Side-chain substitutions in a minibinder against a DUF2283 protein

The target is a DUF2283 domain-containing protein from the Terrabacteria group. Its sequence is: MTEIAVSCTESDSGWTCVVAVTDPDGSATRHRVTVSAVDLARLDPGAADPVELVRRSFEFLLAREPKTSILATFDLPLIGHYFPEFEPFIRTRRGPDAAHR

The site combines helix and loop residues, and the binder is a helical minibinder of 91 residues that starts as: SELARALRLILWRLKALVLREEAREQGLSEEEILRLELEALREAAEEMRREMGAEIAAMSVGELARAAKEYVEAHGYEGYNPEVFEIVARQ

Folding the sequences together gives this model.
């Protein structure tokens, strides 16, 4: 089972998150993702931090691309520039209860 | 469009597969980096020809590379080396 570990630190302009993706064979990649407060409110209304939003975003990416095809450093909305279906998808999956729909 | 989607995927895979900064850290020369970029672009284009519909499959790798370069310029994608597209487009 691929593991996605997310740790976010608040900053002046939003959040900086470190994401570690580890496969069962022990291989791992690490990513630095920024999320503004405006984008957090838009993409995951009511969330106090972007941890779950970022985790679900990486689930989205890993369903489509290998971990080595994910950029090392990027702002979260960049995903939508390459995958226009990203924001519609991510806004409809808001945690455990949303995942059952 | 289906072509726009294919070009975006080519660009995503190219950028992620060959990160110039990481390659330099591994000691690769600029020539070796260019070769890896060329190989990555060709493979991404071939993947799109296999994965997408008949219109994309009918385009050559060179045609896809030319279209990708134009797409980068029209939409302001950053971090791409134009020479990579130009070389593949001539093949």
């Amino acid at each position: 089972m691929t593991e996605i570990a997310v740790s976010c630190t608040e900053s002046d302009s939003g959040w900086t998150c470190v994401v570690a993706v580890t496969d069962p064979d022990g291989s791992a990649t690490r990513h630095r993702v920024t999320v503004s407060a405006v984008d957090l409110a838009r993409l995951d209304p009511g969330a106090a931090d972007p941890v779950e939003l970022v985790r679900r975003s990486f689930e989205f990416l890993l369903a489509r691309e290998p971990k080595t095809s994910i950029l090392a450093t990027f702002d979260l909305p960049l995903i939508g520039h390459y995958f226009p279906e990203f924001e519609p998808f991510i806004r409809t999956r808001r945690g455990p209860d949303a995942a059952h729909r | 469009s289906e072509l726009a989607r294919a070009l975006r995927l080519i660009l995503w895979r190219l950028k992620a597969l060959v990160l110039r900064e990481e390659a330099r850290e591994q000691g690769l020369s600029e020539e070796e980096i260019l070769r890896l970029e060329l190989e990555a672009l060709r493979e991404a284009a071939e993947e799109m020809r296999r994965e997408m519909g008949a219109e994309i499959a009918a385009m050559s790798v060179g045609e896809l590379a030319r279209a990708a370069k134009e797409y980068v310029e029209a939409h302001g994608y950053e971090g791409y080396n134009p020479e990579v597209f130009e070389i593949v487009a001539r093949q």

On the target, L61, H81 and Y82 lie in helices, while E65, T68, S69, I70, L71, F83 and P84 lie in loops. Every structure and binding outcome here is computed, and none has been measured.

The binder meets this surface mainly with helix 1, through R8, L9, L11, W12, R13, K15 and A16, and with loop residues Y77 and Y80. Each step makes one or two substitutions in the parent, meaning the best binder so far, and is compared with it.

Step 1 sets R8→E with A16→L against the parent, and predicted binding is far weaker. In the parent, binder R8 lies against target Y82 and P84, and binder A16 against target S69. The variant cannot be placed reliably on the target. Either the charge reversal or the bulkier leucine could be responsible.

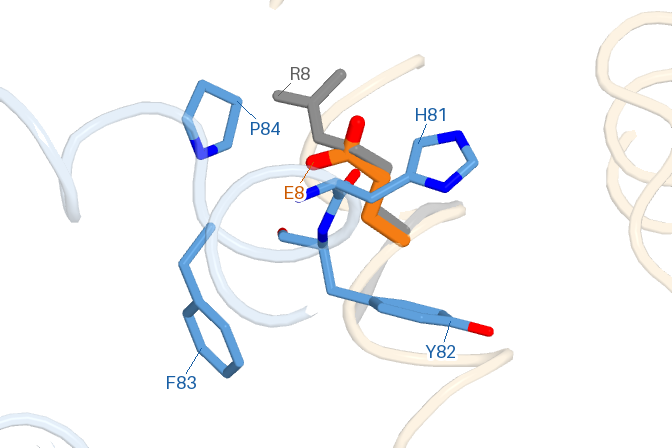
Binder R8→E, laid onto the parent's pose, with the old side chain gray, the new one orange, and target H81, Y82, F83 and P84 blue. Throughout, dashed lines are the polar contacts of just the one model drawn; only those that persist from model to model count as bonds in the text.

In step 2, the sequence containing W12→Y and E46→R is predicted to bind much more loosely. Binder W12 nestles among target L61, E65, L71, Y82 and F83 and hydrogen bonds to the backbone of target S69, whereas binder E46, in helix 3, makes no lasting contact. No dependable complex emerges. Losing the large indole ring is the likelier cause, though the pair does not isolate it.

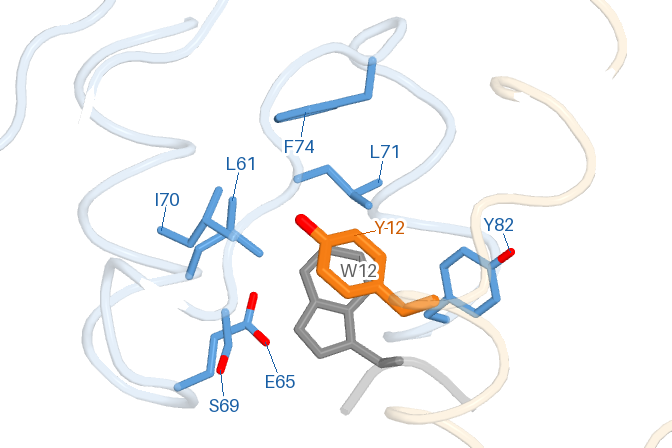
Binder W12→Y, with target residues including L61, E65, S69, L71 and Y82.

Step 3 combines W12→R and A16→S, which, per the model, probably lower affinity sharply. Both put polar groups where the parent uses largely nonpolar ones, in the target's hydrophobic patch and beside its S69. That seems a poor match, although the variant's position is too uncertain to show new contacts.

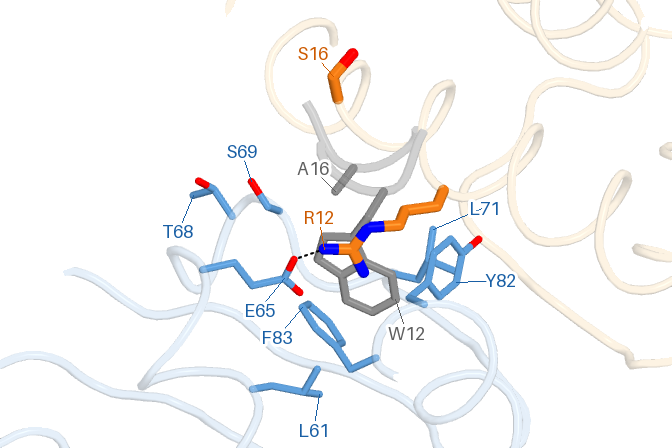
Binder W12→R and A16→S, with target residues including L61, S69, L71, Y82 and F83.

In step 4, the R13→P plus Y77→Q form of the binder is expected to grip the target far less tightly. In the parent, binder R13 forms a salt bridge with target E65, and binder Y77 rests on target H81 and Y82 while hydrogen bonding to the H81 backbone. The variant has no settled binding mode. Proline removes the charge and may distort helix 1, and glutamine removes an aromatic ring, so both are suspects.

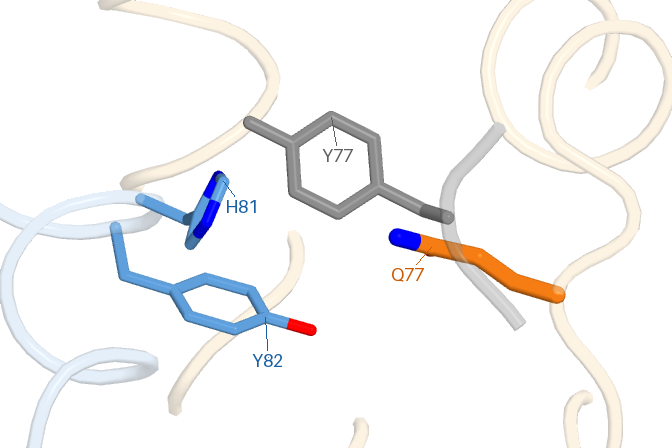
Binder Y77→Q, with target H81 and Y82.

Step 5 introduces R8→I alone, a large predicted setback for binding. The contacts of binder R8 with target Y82 and P84 give way to an uncertain placement. Isoleucine is shorter, uncharged and branched near the backbone, which suggests that hydrophobic bulk cannot replace arginine's reach and polar tip.

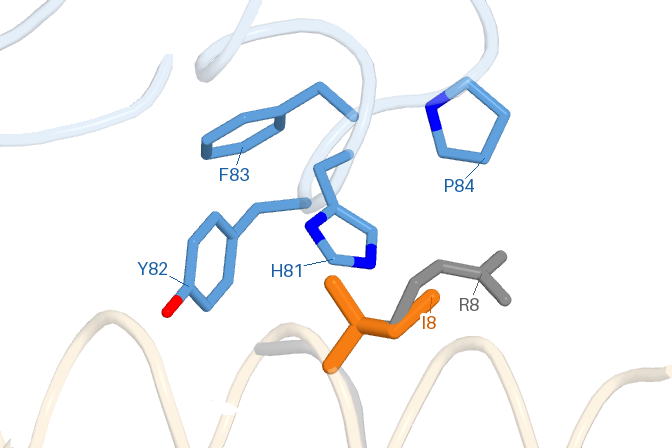
Binder R8→I, laid onto the parent's pose, with target H81, Y82, F83 and P84.

In step 6, K15→W with A16→M appears in the model to leave the binder far worse at binding. Binder K15 and A16 normally touch target L71 and S69, respectively. Enlarging both neighbours may crowd that target loop, but there is no trustworthy arrangement in which to check.

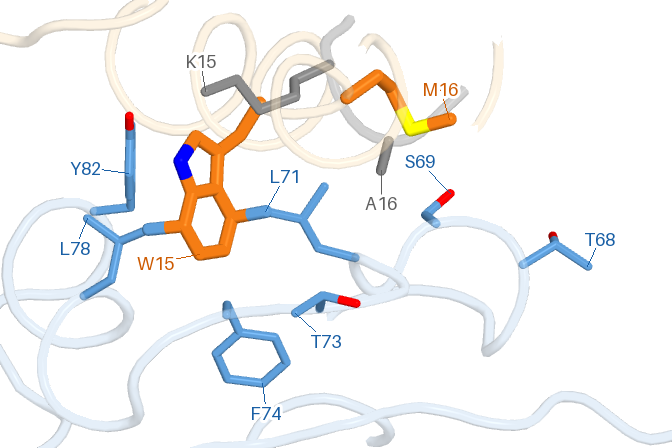
Binder K15→W and A16→M, with target residues including T68, S69, L71 and Y82.

Step 7 compares K15→M plus Y77→Q with the parent, and computed binding is weaker. Methionine could in principle mimic the lysine stem against target L71, while glutamine offers target H81 and Y82 no ring. The new contacts are unresolved, and the loss cannot be assigned to either substitution.

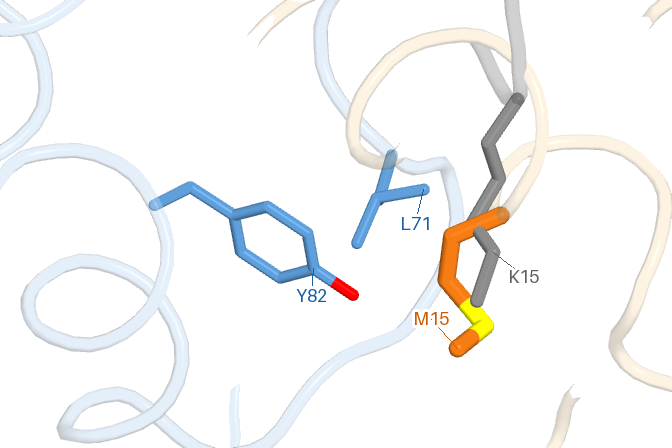
Binder K15→M, with target L71 and Y82.

In step 8, the sequence containing E83→R is predicted to bind more tightly. Binder position 83, in helix 6, has no persistent contact with the target as either residue, so contacts do not explain the gain. A longer-range effect of the charge reversal is possible. This variant becomes the parent.

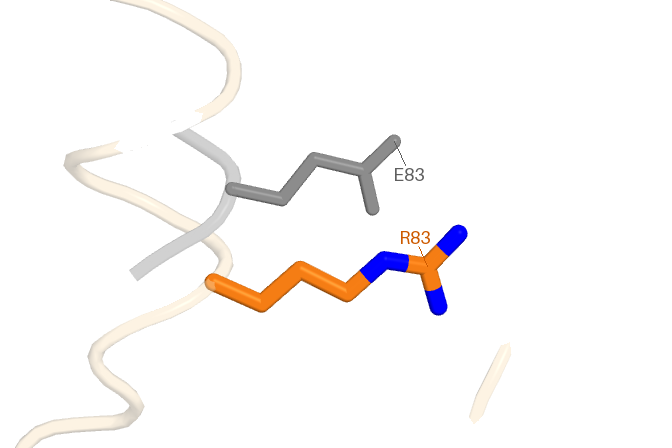
Binder E83→R, with no target residue near enough to draw.

Step 9 makes Y77→Q on its own, and the model says it probably lowers affinity a great deal. The tyrosine's packing with target H81 and Y82 and its backbone hydrogen bond have no clear replacement, as the complex becomes ill defined. Glutamine can also hydrogen bond, so the ring's shape and reach probably matter. This substitution may well have contributed in steps 4 and 7.

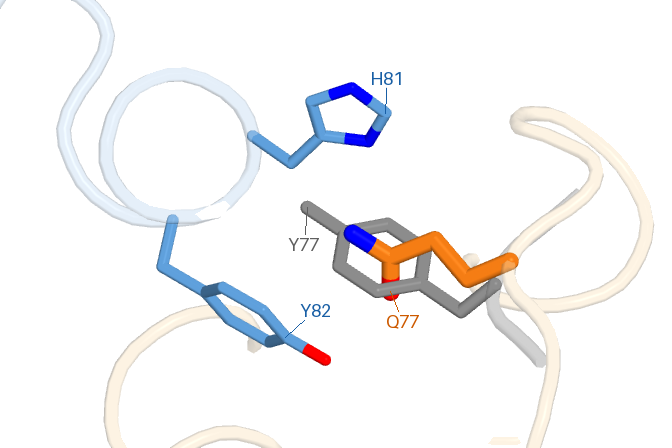
Binder Y77→Q, with target H81 and Y82.

In step 10, the Y77→W form is modelled as gripping the target far less tightly. It finds no convincing fit to replace that of tyrosine against target H81 and Y82. Aromatic character alone is apparently insufficient, perhaps because tryptophan is wider and lacks the hydroxyl at the end of the ring.

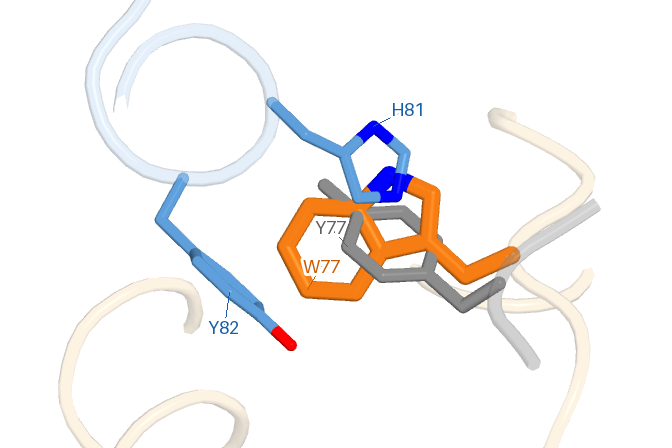
Binder Y77→W, with target H81 and Y82.

Step 11 introduces G76→R and Q91→E, together a large predicted improvement for binding. Neither binder loop position holds a contact in the parent. Afterwards R76 only grazes target H81, E91 remains unengaged, and binder W12 adds packing against target S69. Replacing a flexible glycine might steady the loop carrying binder Y77, but the contacts hardly account for so large a gain, and neither substitution is isolated. Both are carried forward.

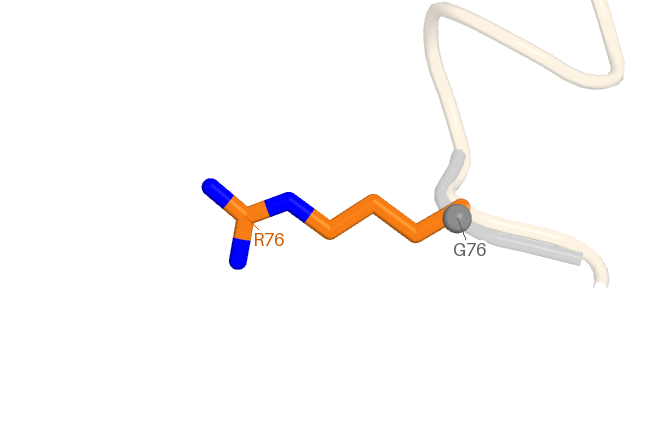
Binder G76→R, with no target residue near enough to draw.

In step 12, R8→V appears to leave the modelled binder much worse at binding. In this parent, R8 hydrogen bonds to the backbone of target Y82 as well as lying against Y82 and P84. With valine, the docking is uncertain. As with isoleucine, a short branched side chain probably cannot span the distance, and it has no hydrogen bond donor.

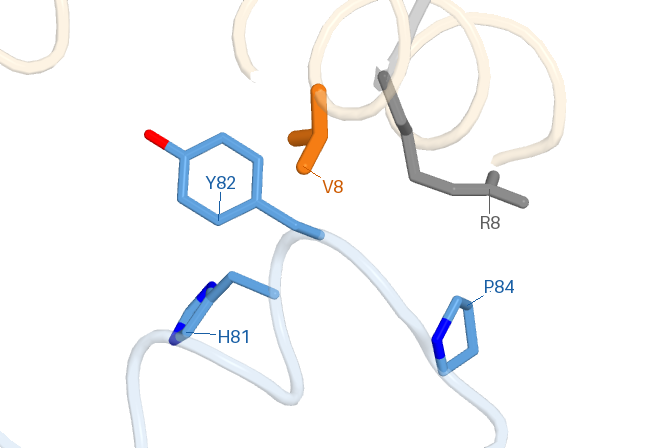
Binder R8→V, with target H81, Y82 and P84.

Step 13 puts W12→Y with Y77→H up against the parent, and predicted binding is far weaker. Both positions stay aromatic but shrink, so binder residue 12 may no longer fill the space among target L61, L71 and F83, and binder residue 77 may fall short of the target H81 backbone. Without a reliable structure, both remain inferences.

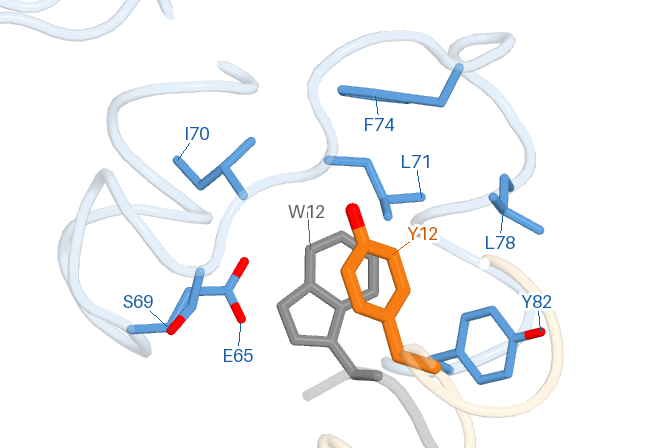
Binder W12→Y, with target residues including E65, S69, I70, L71 and Y82.

In step 14, the sequence containing A16→V is computed to bind more tightly. Alanine touches only target S69, while valine also reaches I70 and L71. Binder R20 gains a hydrogen bond to the backbone of target T68, although binder W12 loses its packing with target E65 and S69. A little more nonpolar surface seems to suit this loop, and V16 joins the parent.

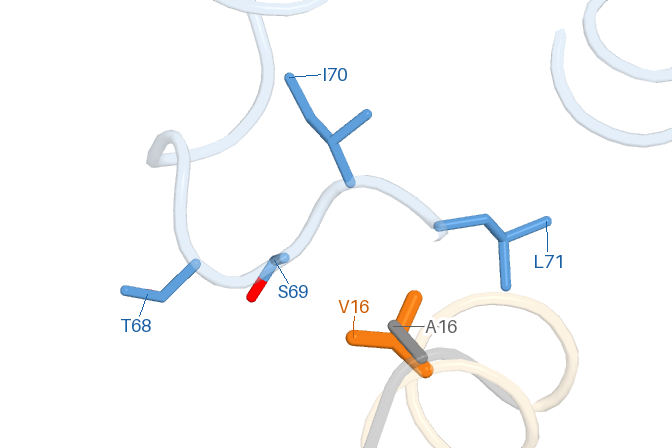
Binder A16→V, with target T68, S69, I70 and L71.

Step 15 is R20→H, which by the model's account probably lowers affinity steeply. Binder R20 reaches from helix 2 to the target T68 backbone, whereas histidine keeps no regular contact. Elsewhere, binder W12 trades target I70 for E65, and binder H75 loses a backbone hydrogen bond to target H81. The shorter, mostly neutral side chain may shift how the whole binder sits.

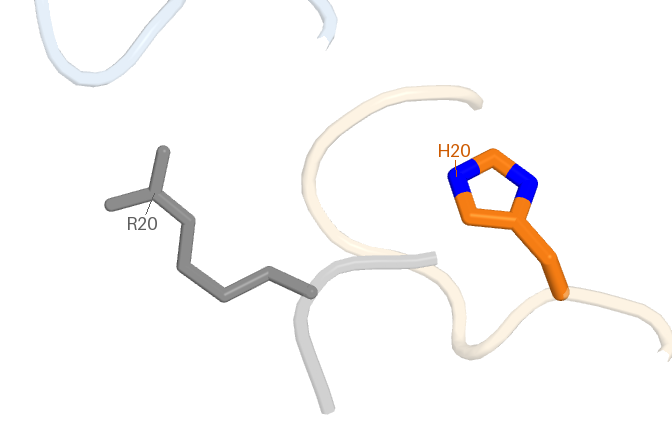
Binder R20→H, with the parent laid onto the new pose and no target residue near enough to draw.

In step 16, the L17→R form is predicted to grip the target more tightly. This helix 1 position has no consistent target contact before or after, so contacts do not explain the result. The hydrogen bond from binder R20 to target T68 even disappears, suggesting that its loss alone does not explain step 15. Added positive charge may be what helps. R17 is kept.

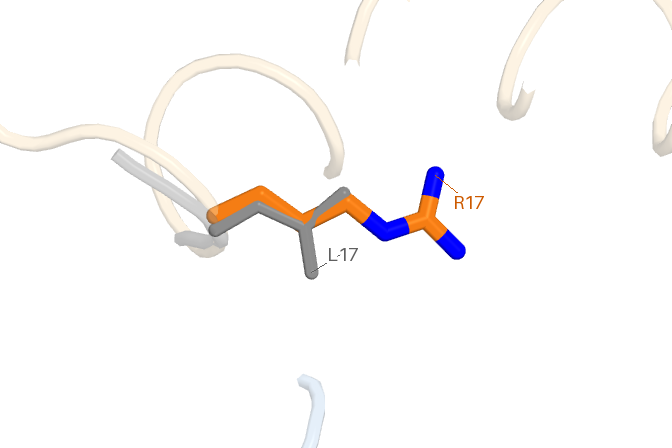
Binder L17→R, with no target residue near enough to draw.

In step 17, the reversal V16→A appears in the model to leave the binder no better or worse at binding. Alanine retains target S69 and L71 but gives up I70, while binder W12 regains target E65. These changes may offset each other, so valine's earlier advantage seems to depend on the surrounding sequence. The parent keeps V16.

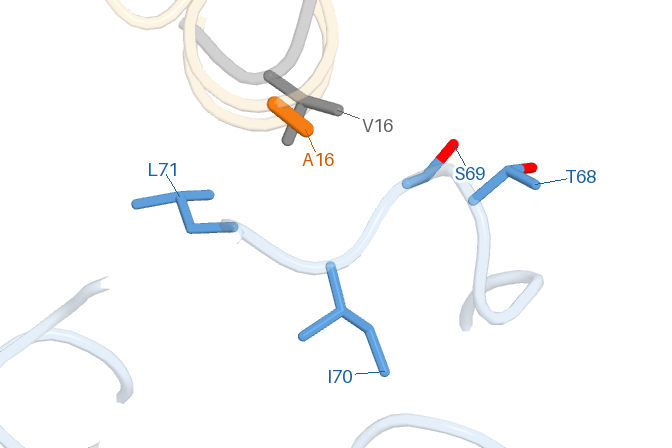
Binder V16→A, with target T68, S69, I70 and L71.

The best design overall carries A16→V, L17→R, G76→R, E83→R and Q91→E. It is predicted to bind far better than the start, and its interface is modelled with confidence. Its sequence is: SELARALRLILWRLKVRVLREEAREQGLSEEEILRLELEALREAAEEMRREMGAEIAAMSVGELARAAKEYVEAHRYEGYNPRVFEIVARE

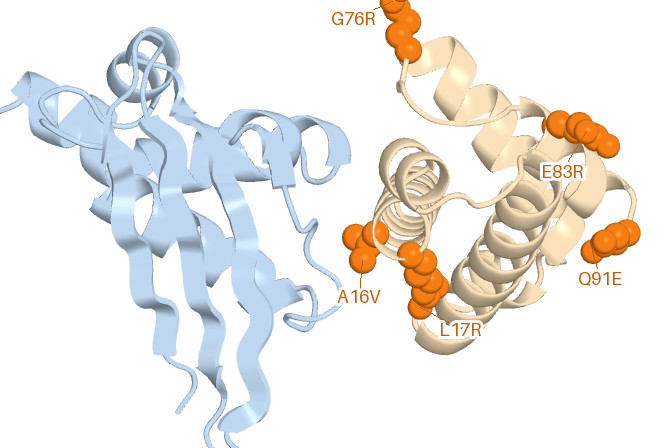
The whole final complex, with the target pale blue, the binder pale orange and the side chains that differ from the start as orange spheres.

Against this target, the predictions favor a binder built around R8, W12 and Y77. Arginine at 8 lies along target Y82 and P84 and bonds to the Y82 backbone. Tyrosine at 77 supplies both a ring and a hydrogen bond at target H81. Tryptophan at 12 covers target L61, I70, L71, Y82 and F83 and bonds to the S69 backbone, though its replacements are only tested in pairs. Around these, binder L9 and L11 meet target F83 and Y82, binder R13 pairs with target E65, binder K15 and Y80 hydrogen bond to target Y82, and binder H75 makes a backbone hydrogen bond to target H81.

At the binder's periphery, the predictions favor a small nonpolar residue at 16, either valine or alanine, and arginine at 17, 20 and 83, along with the R76 and E91 combination. They disfavor branched hydrophobic residues at 8, glutamine or tryptophan at 77 and histidine at 20. On the weaker evidence of paired substitutions, they also argue against replacing W12, putting proline in helix 1, or enlarging positions 15 and 16 together.